The surface that the binder covered on its target, an MPN domain-containing protein, was mostly helical. It ran from helices near the start of the chain to a patch formed by helices much later in the sequence, and it mixed exposed hydrophobic side chains with polar and charged ones.

Target sequence: MLETLKNHFAIAKEELGFYGFENTSLQNLLAVLIGPKANPVVTGQLSSLGVKRLSSLSKEELLQYEGIGETTADRIIACIGLAGLLNKFKFEECYIVRSPEDAAKYMADMSTLDQEHFEVLFLNSKNVVIGRKTIFKGSLNASIVHPREIFREAVKLSAASIIAGHNHPSGDPYPSREDIEVTKRLSEAGKLVGIDLLDHIIIGHHGNFTSLKEKGYC

The starting design, a minibinder of 91 residues: GKKEKEKNIKILREAVKYWKELIKRVKKLGRRMKKFGKLATKFFKKEGDPDFAEYLRRKTKRDLKRNKRFLKKVKRVLKEAKRLLKKVKKS

Computed backbone of the complex, before any changes:
Amino acid sequence: MLETLKNHFAIAKEELGFYGFENTSLQNLLAVLIGPKANPVVTGQLSSLGVKRLSSLSKEELLQYEGIGETTADRIIACIGLAGLLNKFKFEECYIVRSPEDAAKYMADMSTLDQEHFEVLFLNSKNVVIGRKTIFKGSLNASIVHPREIFREAVKLSAASIIAGHNHPSGDPYPSREDIEVTKRLSEAGKLVGIDLLDHIIIGHHGNFTSLKEKGYC
Amino acid sequence: GKKEKEKNIKILREAVKYWKELIKRVKKLGRRMKKFGKLATKFFKKEGDPDFAEYLRRKTKRDLKRNKRFLKKVKRVLKEAKRLLKKVKKS
Repeated sequence: MLETLKNHFAIAKEELGFYGFENTSLQNLLAVLIGPKANPVVTGQLSSLGVKRLSSLSKEELLQYEGIGETTADRIIACIGLAGLLNKFKFEECYIVRSPEDAAKYMADMSTLDQEHFEVLFLNSKNVVIGRKTIFKGSLNASIVHPREIFREAVKLSAASIIAGHNHPSGDPYPSREDIEVTKRLSEAGKLVGIDLLDHIIIGHHGNFTSLKEKGYC
Repeated sequence: GKKEKEKNIKILREAVKYWKELIKRVKKLGRRMKKFGKLATKFFKKEGDPDFAEYLRRKTKRDLKRNKRFLKKVKRVLKEAKRLLKKVKKS
């Protein structure tokens, strides 16, 4: 019996190490924190509370769970404290794209460029920008936008999705025929490779932009 | 005693439930890995980047093999948990 329970910790560590924290359940993250004494009943009970209630448990409340002693309870509380610090840091330092407006704000610096720049934002599964790259400078042309180069970078960064963006030096964010063609081409390539193009943002002047997703082109 | 037996039965039932749920998740991740690897390999081969396509093919094969080995390990642990649960119930 105890050997079967000890497998919980070992399996949780292997899942975390192989699949990464994004693909590891809360129950298994807790198993790693608790250590070799972790059992599925306790980690199940704790995980079923949800993150909000779990994060508010006192040390005294944690000590009521079998296999959670004082050191383990302190470790859980410290982890929750660290997560709180990381959330505050991420809010202040990382950029989450929740809307076309968010993407446009992120790329707003392009509004002052004297020629067209075509750029790609690389996003993780939580829509956090994890990379930004200029693909080319000059007039946008579907024949010179090569999906393989964009998506190779996306694969290397482990991006879940991408957002394309470019500026119109004229300040008018109205899409050209070439803009639409590039958007459709990248959208189709994204579906084929399994890394979706979420939007293509055209940056104009004075905060003006066009979302080609909102216009139905991706 | 009798309370110890009932406590052990509860623990083993939760362990069985946990291992079953983990098996489902590992299978889902394996299917996702296979689908992505197949799509991405085909895409880069078609786009004229056979070296990167071969890299993705090899990575996918390696990851699927590791996923299969992990799945077998979890299934073995589930079988053991079920065997122990049956044994404790009989005693």

None of these binders was made or tested in a laboratory, and all structures and binding effects were computed. A script chose the substitutions, and each trial was compared with the working design, meaning the best so far. Target residues are marked as such below, and all others belong to the binder.

Trial 1 changed V to F at position 77 and L to E at position 84, and was predicted to strengthen binding greatly. The starting design could not be placed reliably on the target, but this one could. From the binder's second helix, F77 lay against target N7 and I11, while E84 touched target L2 and hydrogen-bonded to the backbone of target E3. A broader hydrophobic face and a hydrogen-bond acceptor may both have helped anchor the helix. This became the working design.

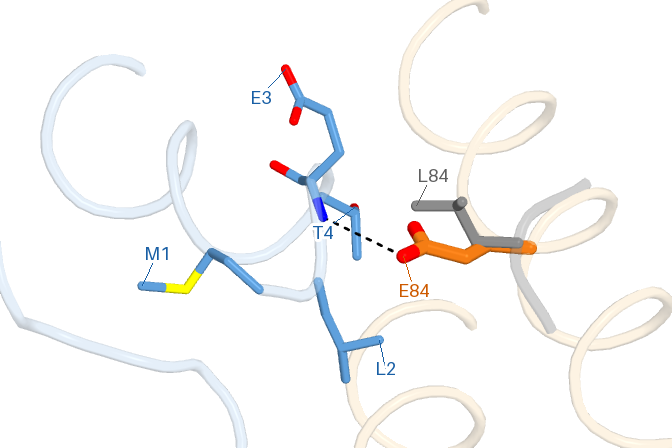
L to E at position 84 beside target M1, L2, E3 and T4, with the old side chain gray, the new one orange and target residues blue. In every panel, a dashed line is a polar contact in that particular model; only those that persist from model to model count as bonds in the text.

Trial 2, N to H at position 8 with F to W at position 52, left predicted binding about the same. In the first helix, N8 had only grazed target L2, and H8 found no lasting partner. In the second, W52 still rested on target R152, exchanging target V155 for target K156, so either aromatic ring seemed acceptable. Neither substitution was kept.

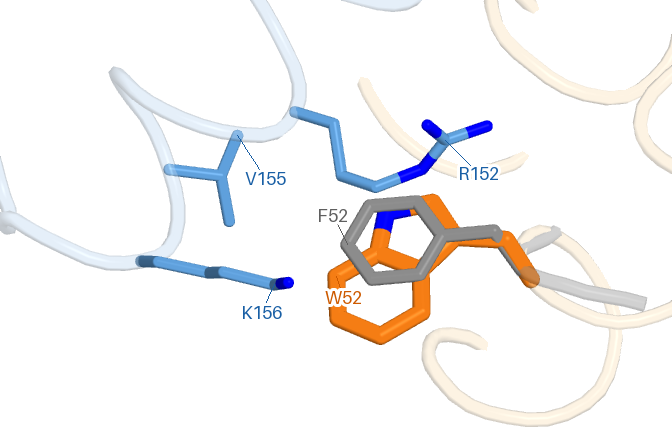
F to W at position 52, with target R152, V155 and K156.

In trial 3, A to L at position 40 made no appreciable difference to predicted binding. Alanine had just brushed target V193, whereas leucine reached from the first helix to target V155 and V193. However, F44 lost its contact with target V155, so the gain may have been merely an exchange. The working design stood.

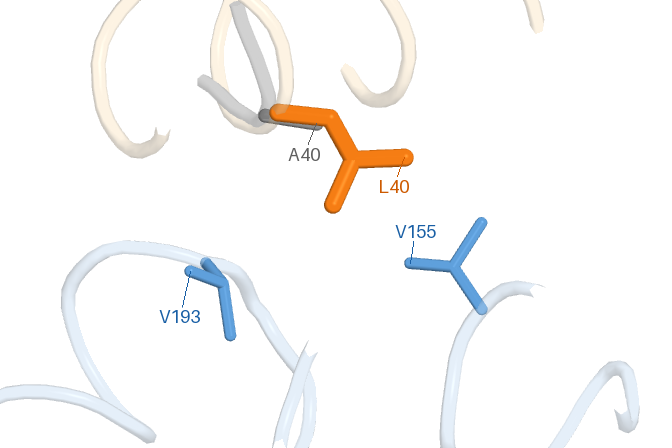
A to L at position 40, with target V155 and V193.

Trial 4 combined F to V at position 43 with N to I at position 67, and was predicted to weaken binding severely. F43, in the first helix, had sat among target P147, R148, F151, A189 and V193. N67, in the second, had touched target F18 and hydrogen-bonded to target Y19. The variant had no reliable placement and was dropped. Valine lacks the ring's reach and an isoleucine side chain cannot hydrogen-bond, so either substitution could have been responsible.

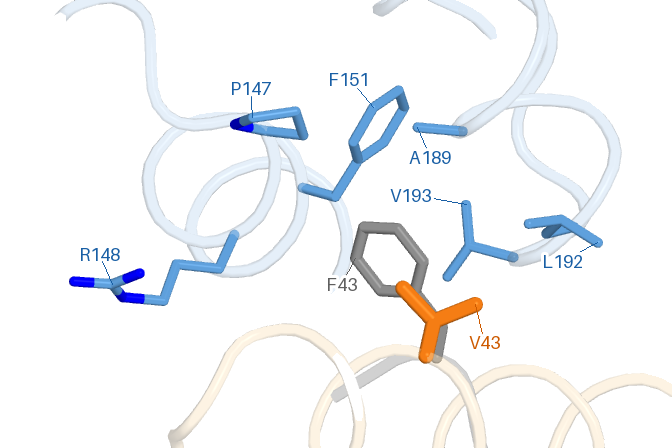
F to V at position 43, overlaid on the earlier design's pose, with target P147, R148, F151, A189, L192 and V193.

Trial 5 changed Y to M at position 18 and L to I at position 29, and predicted binding held steady. Both sites lay in the first helix. Methionine gave up tyrosine's hydrogen bonds to target H8 and N28 but still covered target H8, Q27 and P40, suggesting that those bonds were dispensable. I29 met target Y19 and N23 as leucine had, and contacts elsewhere came and went. The pair was not adopted.

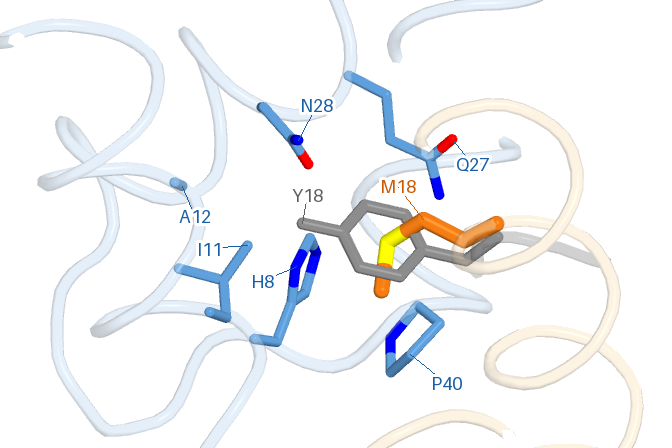
Y to M at position 18, with target residues including H8, Q27, N28 and P40.

In trial 6, A to E at position 15 and R to G at position 25 were together predicted to weaken binding. E15, in the first helix, gained a hydrogen bond to target T4, but brought a charge against the nonpolar target L5 and P40. Glycine erased R25's salt bridge to target E15 and its hydrogen bond to target S25, and it also tends to destabilize helices. Any of these costs could have outweighed the new bond, and the variant was set aside.

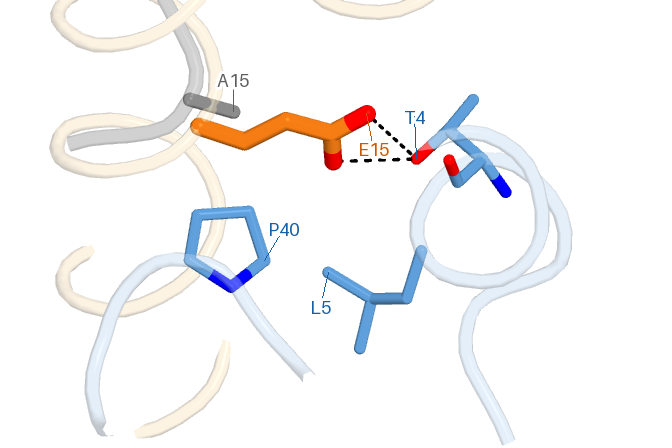
A to E at position 15, with target T4, L5 and P40.

Trial 7 introduced Y to I at position 18 and A to L at position 81, which weakened predicted binding. Of tyrosine's partners, I18 retained only target Q27. In the second helix, L81 met target L5 and P40, where alanine had met target T4. Contacts along the first helix also shifted, suggesting that the branched isoleucine, the bulkier leucine or both had reseated the binder. Neither was carried forward.

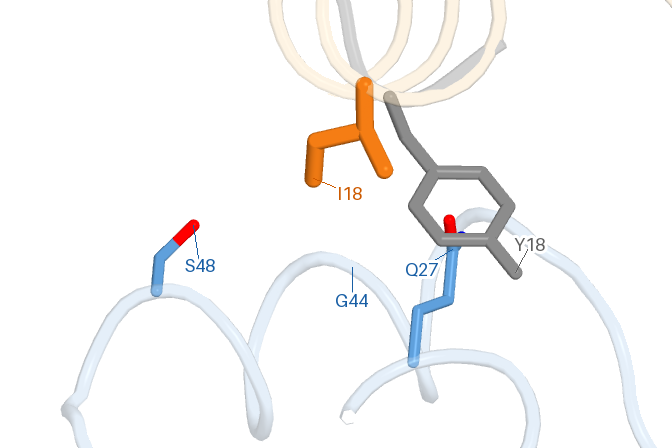
Y to I at position 18, with the earlier binder overlaid on the new pose near target Q27, G44 and S48.

With R to H at position 25 and F to L at position 52, trial 8 left predicted binding essentially unchanged. Histidine replaced the salt bridge with hydrogen bonds to target E15 and the backbone of target N23, perhaps preserving a polar link that glycine could not. L52 held on to target R152 but not target V155. The working design remained in place.

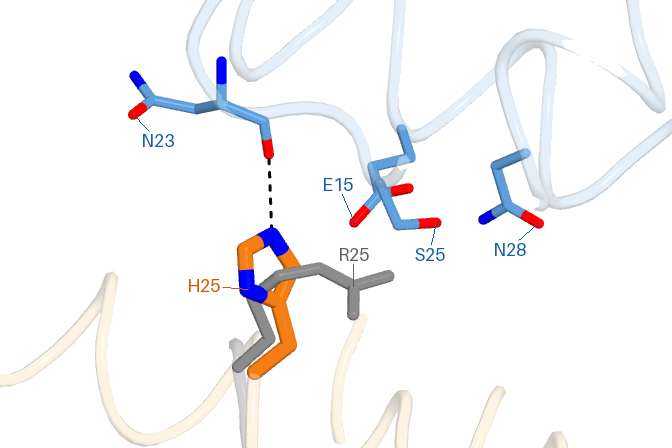
R to H at position 25, with target E15, N23, S25 and N28.

Trial 9 paired Y to W at position 18 with R to G at position 32, and binding was predicted to weaken. Tryptophan lay against target H8, I11 and Q27 and hydrogen-bonded to target N28, while R32 had only skimmed target N23. These contacts did not explain the decline. Glycine may have loosened the first helix, or the larger ring may have disturbed its neighbors, since R25 lost its hydrogen bond to target S25. The pair was discarded.

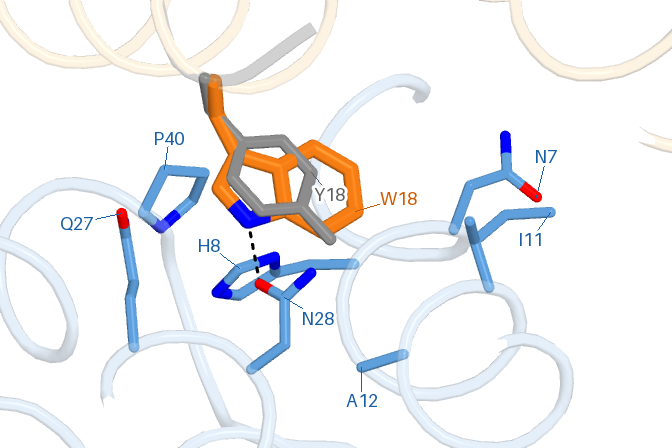
Y to W at position 18, with target residues including H8, I11, Q27 and N28.

Trial 10, L to H at position 29 with F to Y at position 43, was neutral for predicted binding. H29 stayed against target Y19 and N23. Y43 occupied much the same patch as phenylalanine and added a hydrogen bond to the backbone of target R148, consistent with this site suiting an aromatic ring. Neither was retained.

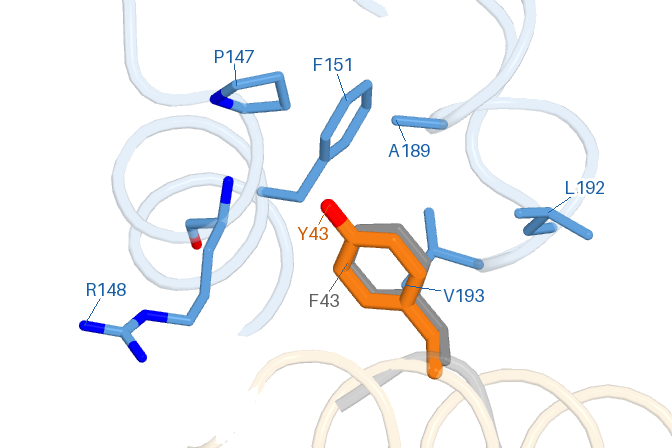
F to Y at position 43, with target P147, R148, F151, A189, L192 and V193.

In trial 11, F to Y at position 77 had little effect on predicted binding. The ring still lay on target N7 and I11, and the added hydroxyl formed no hydrogen bond with the target. The working design kept phenylalanine.

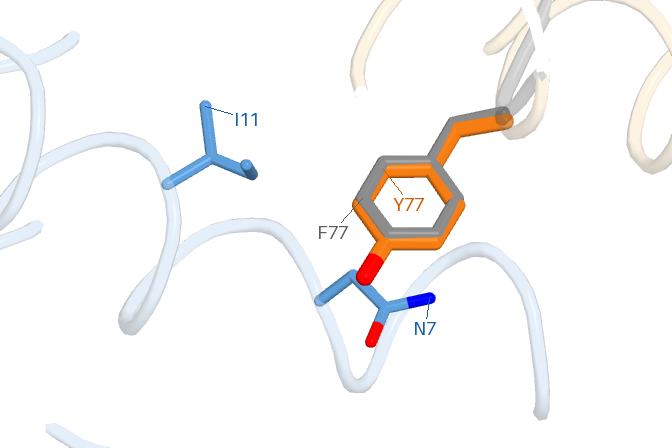
F to Y at position 77, with target N7 and I11.

Trial 12 brought together Y to M at position 18, F to R at position 36 and A to L at position 40, and was predicted to strengthen binding. M18 and L40 repeated their contacts from trials 5 and 3. In the first helix, F36 had leaned on target I195, whereas arginine hydrogen-bonded to the backbone of target V193. Because those earlier trials were neutral, arginine was a plausible contributor, but it was never tried alone and the combination may have mattered. All three entered the working design.

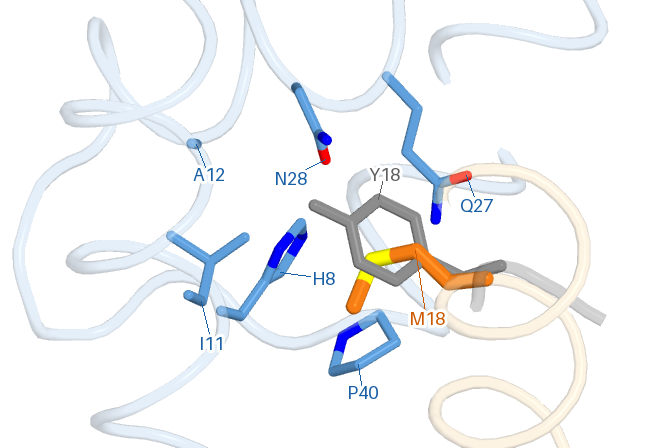
Y to M at position 18, with target H8, I11, A12, Q27, N28 and P40.

Trial 13 changed I to M at position 11, A to I at position 15 and R to A at position 66, and predicted binding weakened. M11 added target M1 to its contacts, I15 added target T4, and A66 still touched target F18, so the cause was not evident. L12 did lose target T4, which might have reflected crowding by the larger residue at position 15. None of the three was kept.

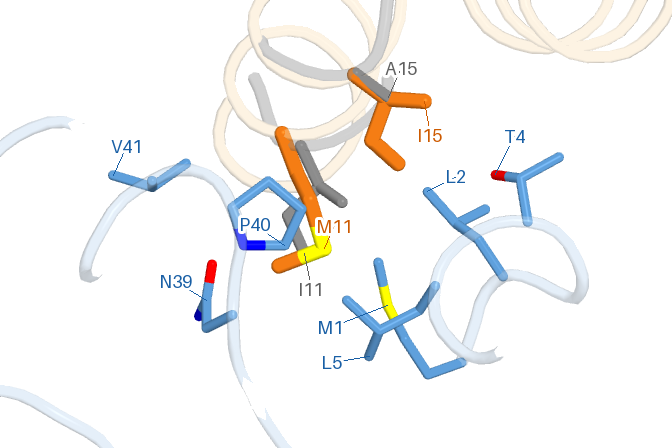
I to M at position 11 and A to I at position 15, with target residues including M1, T4, L5, P40 and V41.

Trial 14, N to D at position 8, left predicted binding about where it was. The contact moved from target M1 to target L2, and the new charge formed no salt bridge with the target. Asparagine stayed.

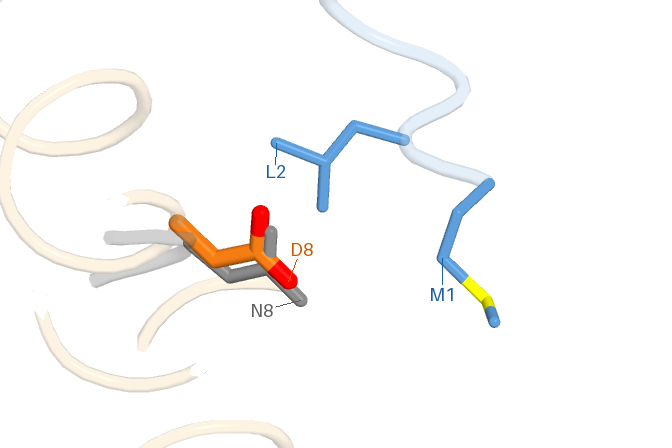
N to D at position 8, with target M1 and L2.

In trial 15, W to Y at position 19 and E to Q at position 80 strengthened predicted binding. The smaller ring kept target I11 but released target N7, which now hydrogen-bonded to Q80, where glutamate had made no lasting contact. L22 and V74 also closed onto target I11, and A81 onto target T4. Both helices may have settled more snugly, though the effects of the two substitutions could not be separated. The working design took both.

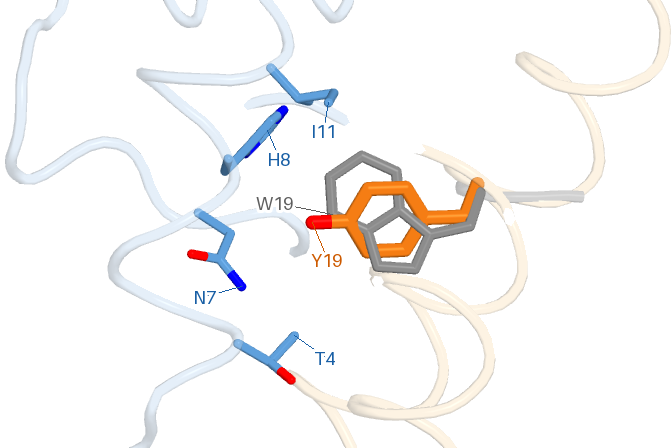
W to Y at position 19, with target T4, N7, H8 and I11.

Trial 16 changed D to N at position 63, with no real shift in predicted binding. Either side chain made only glancing contact from the second helix to target F18, so the charge seemed unimportant here. Aspartate was retained.

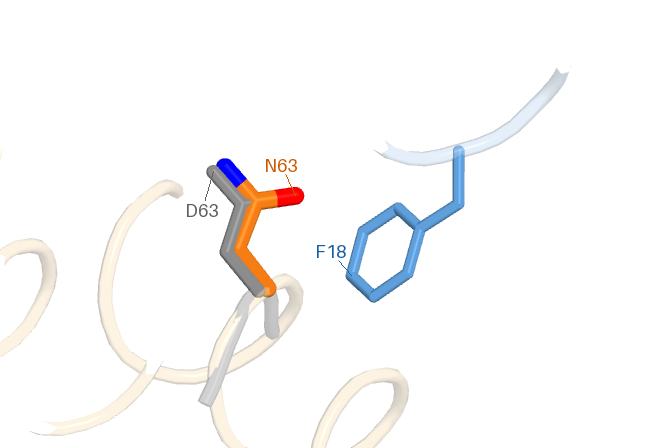
D to N at position 63, with target F18.

In trial 17, F to K at position 44 was predicted to strengthen binding. Phenylalanine had reached from the first helix to target R148, F151, R152 and V155, yet lysine made no persistent contact. M18 gained target N28 and F43 traded target F151 for target L192, while M33 and L40 lost contacts. The contacts alone did not account for the improvement, although removing the ring may have let the binder sit more favorably. The substitution was kept.

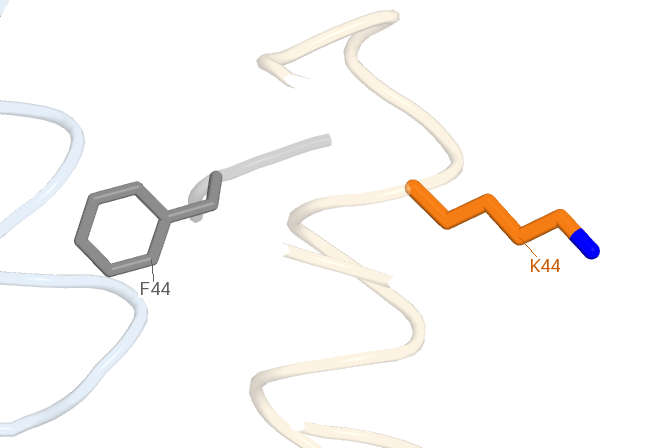
F to K at position 44, with the earlier binder overlaid on the new pose and no target residue near enough to draw.

The design from trial 17 was the best overall and was predicted to bind far more strongly than the start, with a confidently modelled interface. It carried M18, Y19, R36, L40, K44, F77, Q80 and E84 as its substitutions.

Final sequence: GKKEKEKNIKILREAVKMYKELIKRVKKLGRRMKKRGKLLTKFKKKEGDPDFAEYLRRKTKRDLKRNKRFLKKVKRFLKQAKRELKKVKKS

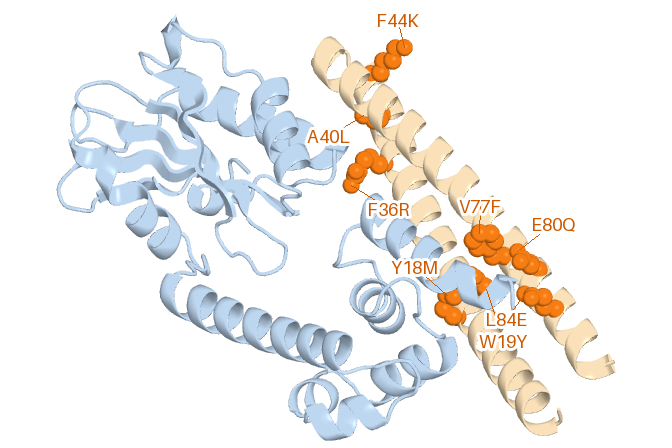
The whole final complex, with the target pale blue, the binder pale orange and side chains that differ from the start as orange spheres.

Taken together, the predictions favored hydrophobic cover around target I11, supplied by Y19, F70, V74 and an aromatic ring at position 77, with E84 hydrogen-bonding to target E3 and T4. Position 18 accepted methionine or tyrosine against target H8 and Q27, and position 25 suited a polar partner for target E15, either arginine or histidine. Farther along, the favored designs kept N67 bonded to target Y19 and an aromatic ring at position 43 near target A189 and L192, with lysine preferred to phenylalanine at position 44. Salt bridges joined K7, K46 and K73 to target E66, E188 and E14, respectively. R36, L40 and Q80 arrived in improved designs but held no steady contacts in the final model, so their roles were less certain.

The predictions disfavored variants with glycine in the first helix, larger side chains at position 15, isoleucine or tryptophan at position 18, or the joint loss of F43 and N67. Each of those changes came with other substitutions, so they stood as cautions rather than isolated causes.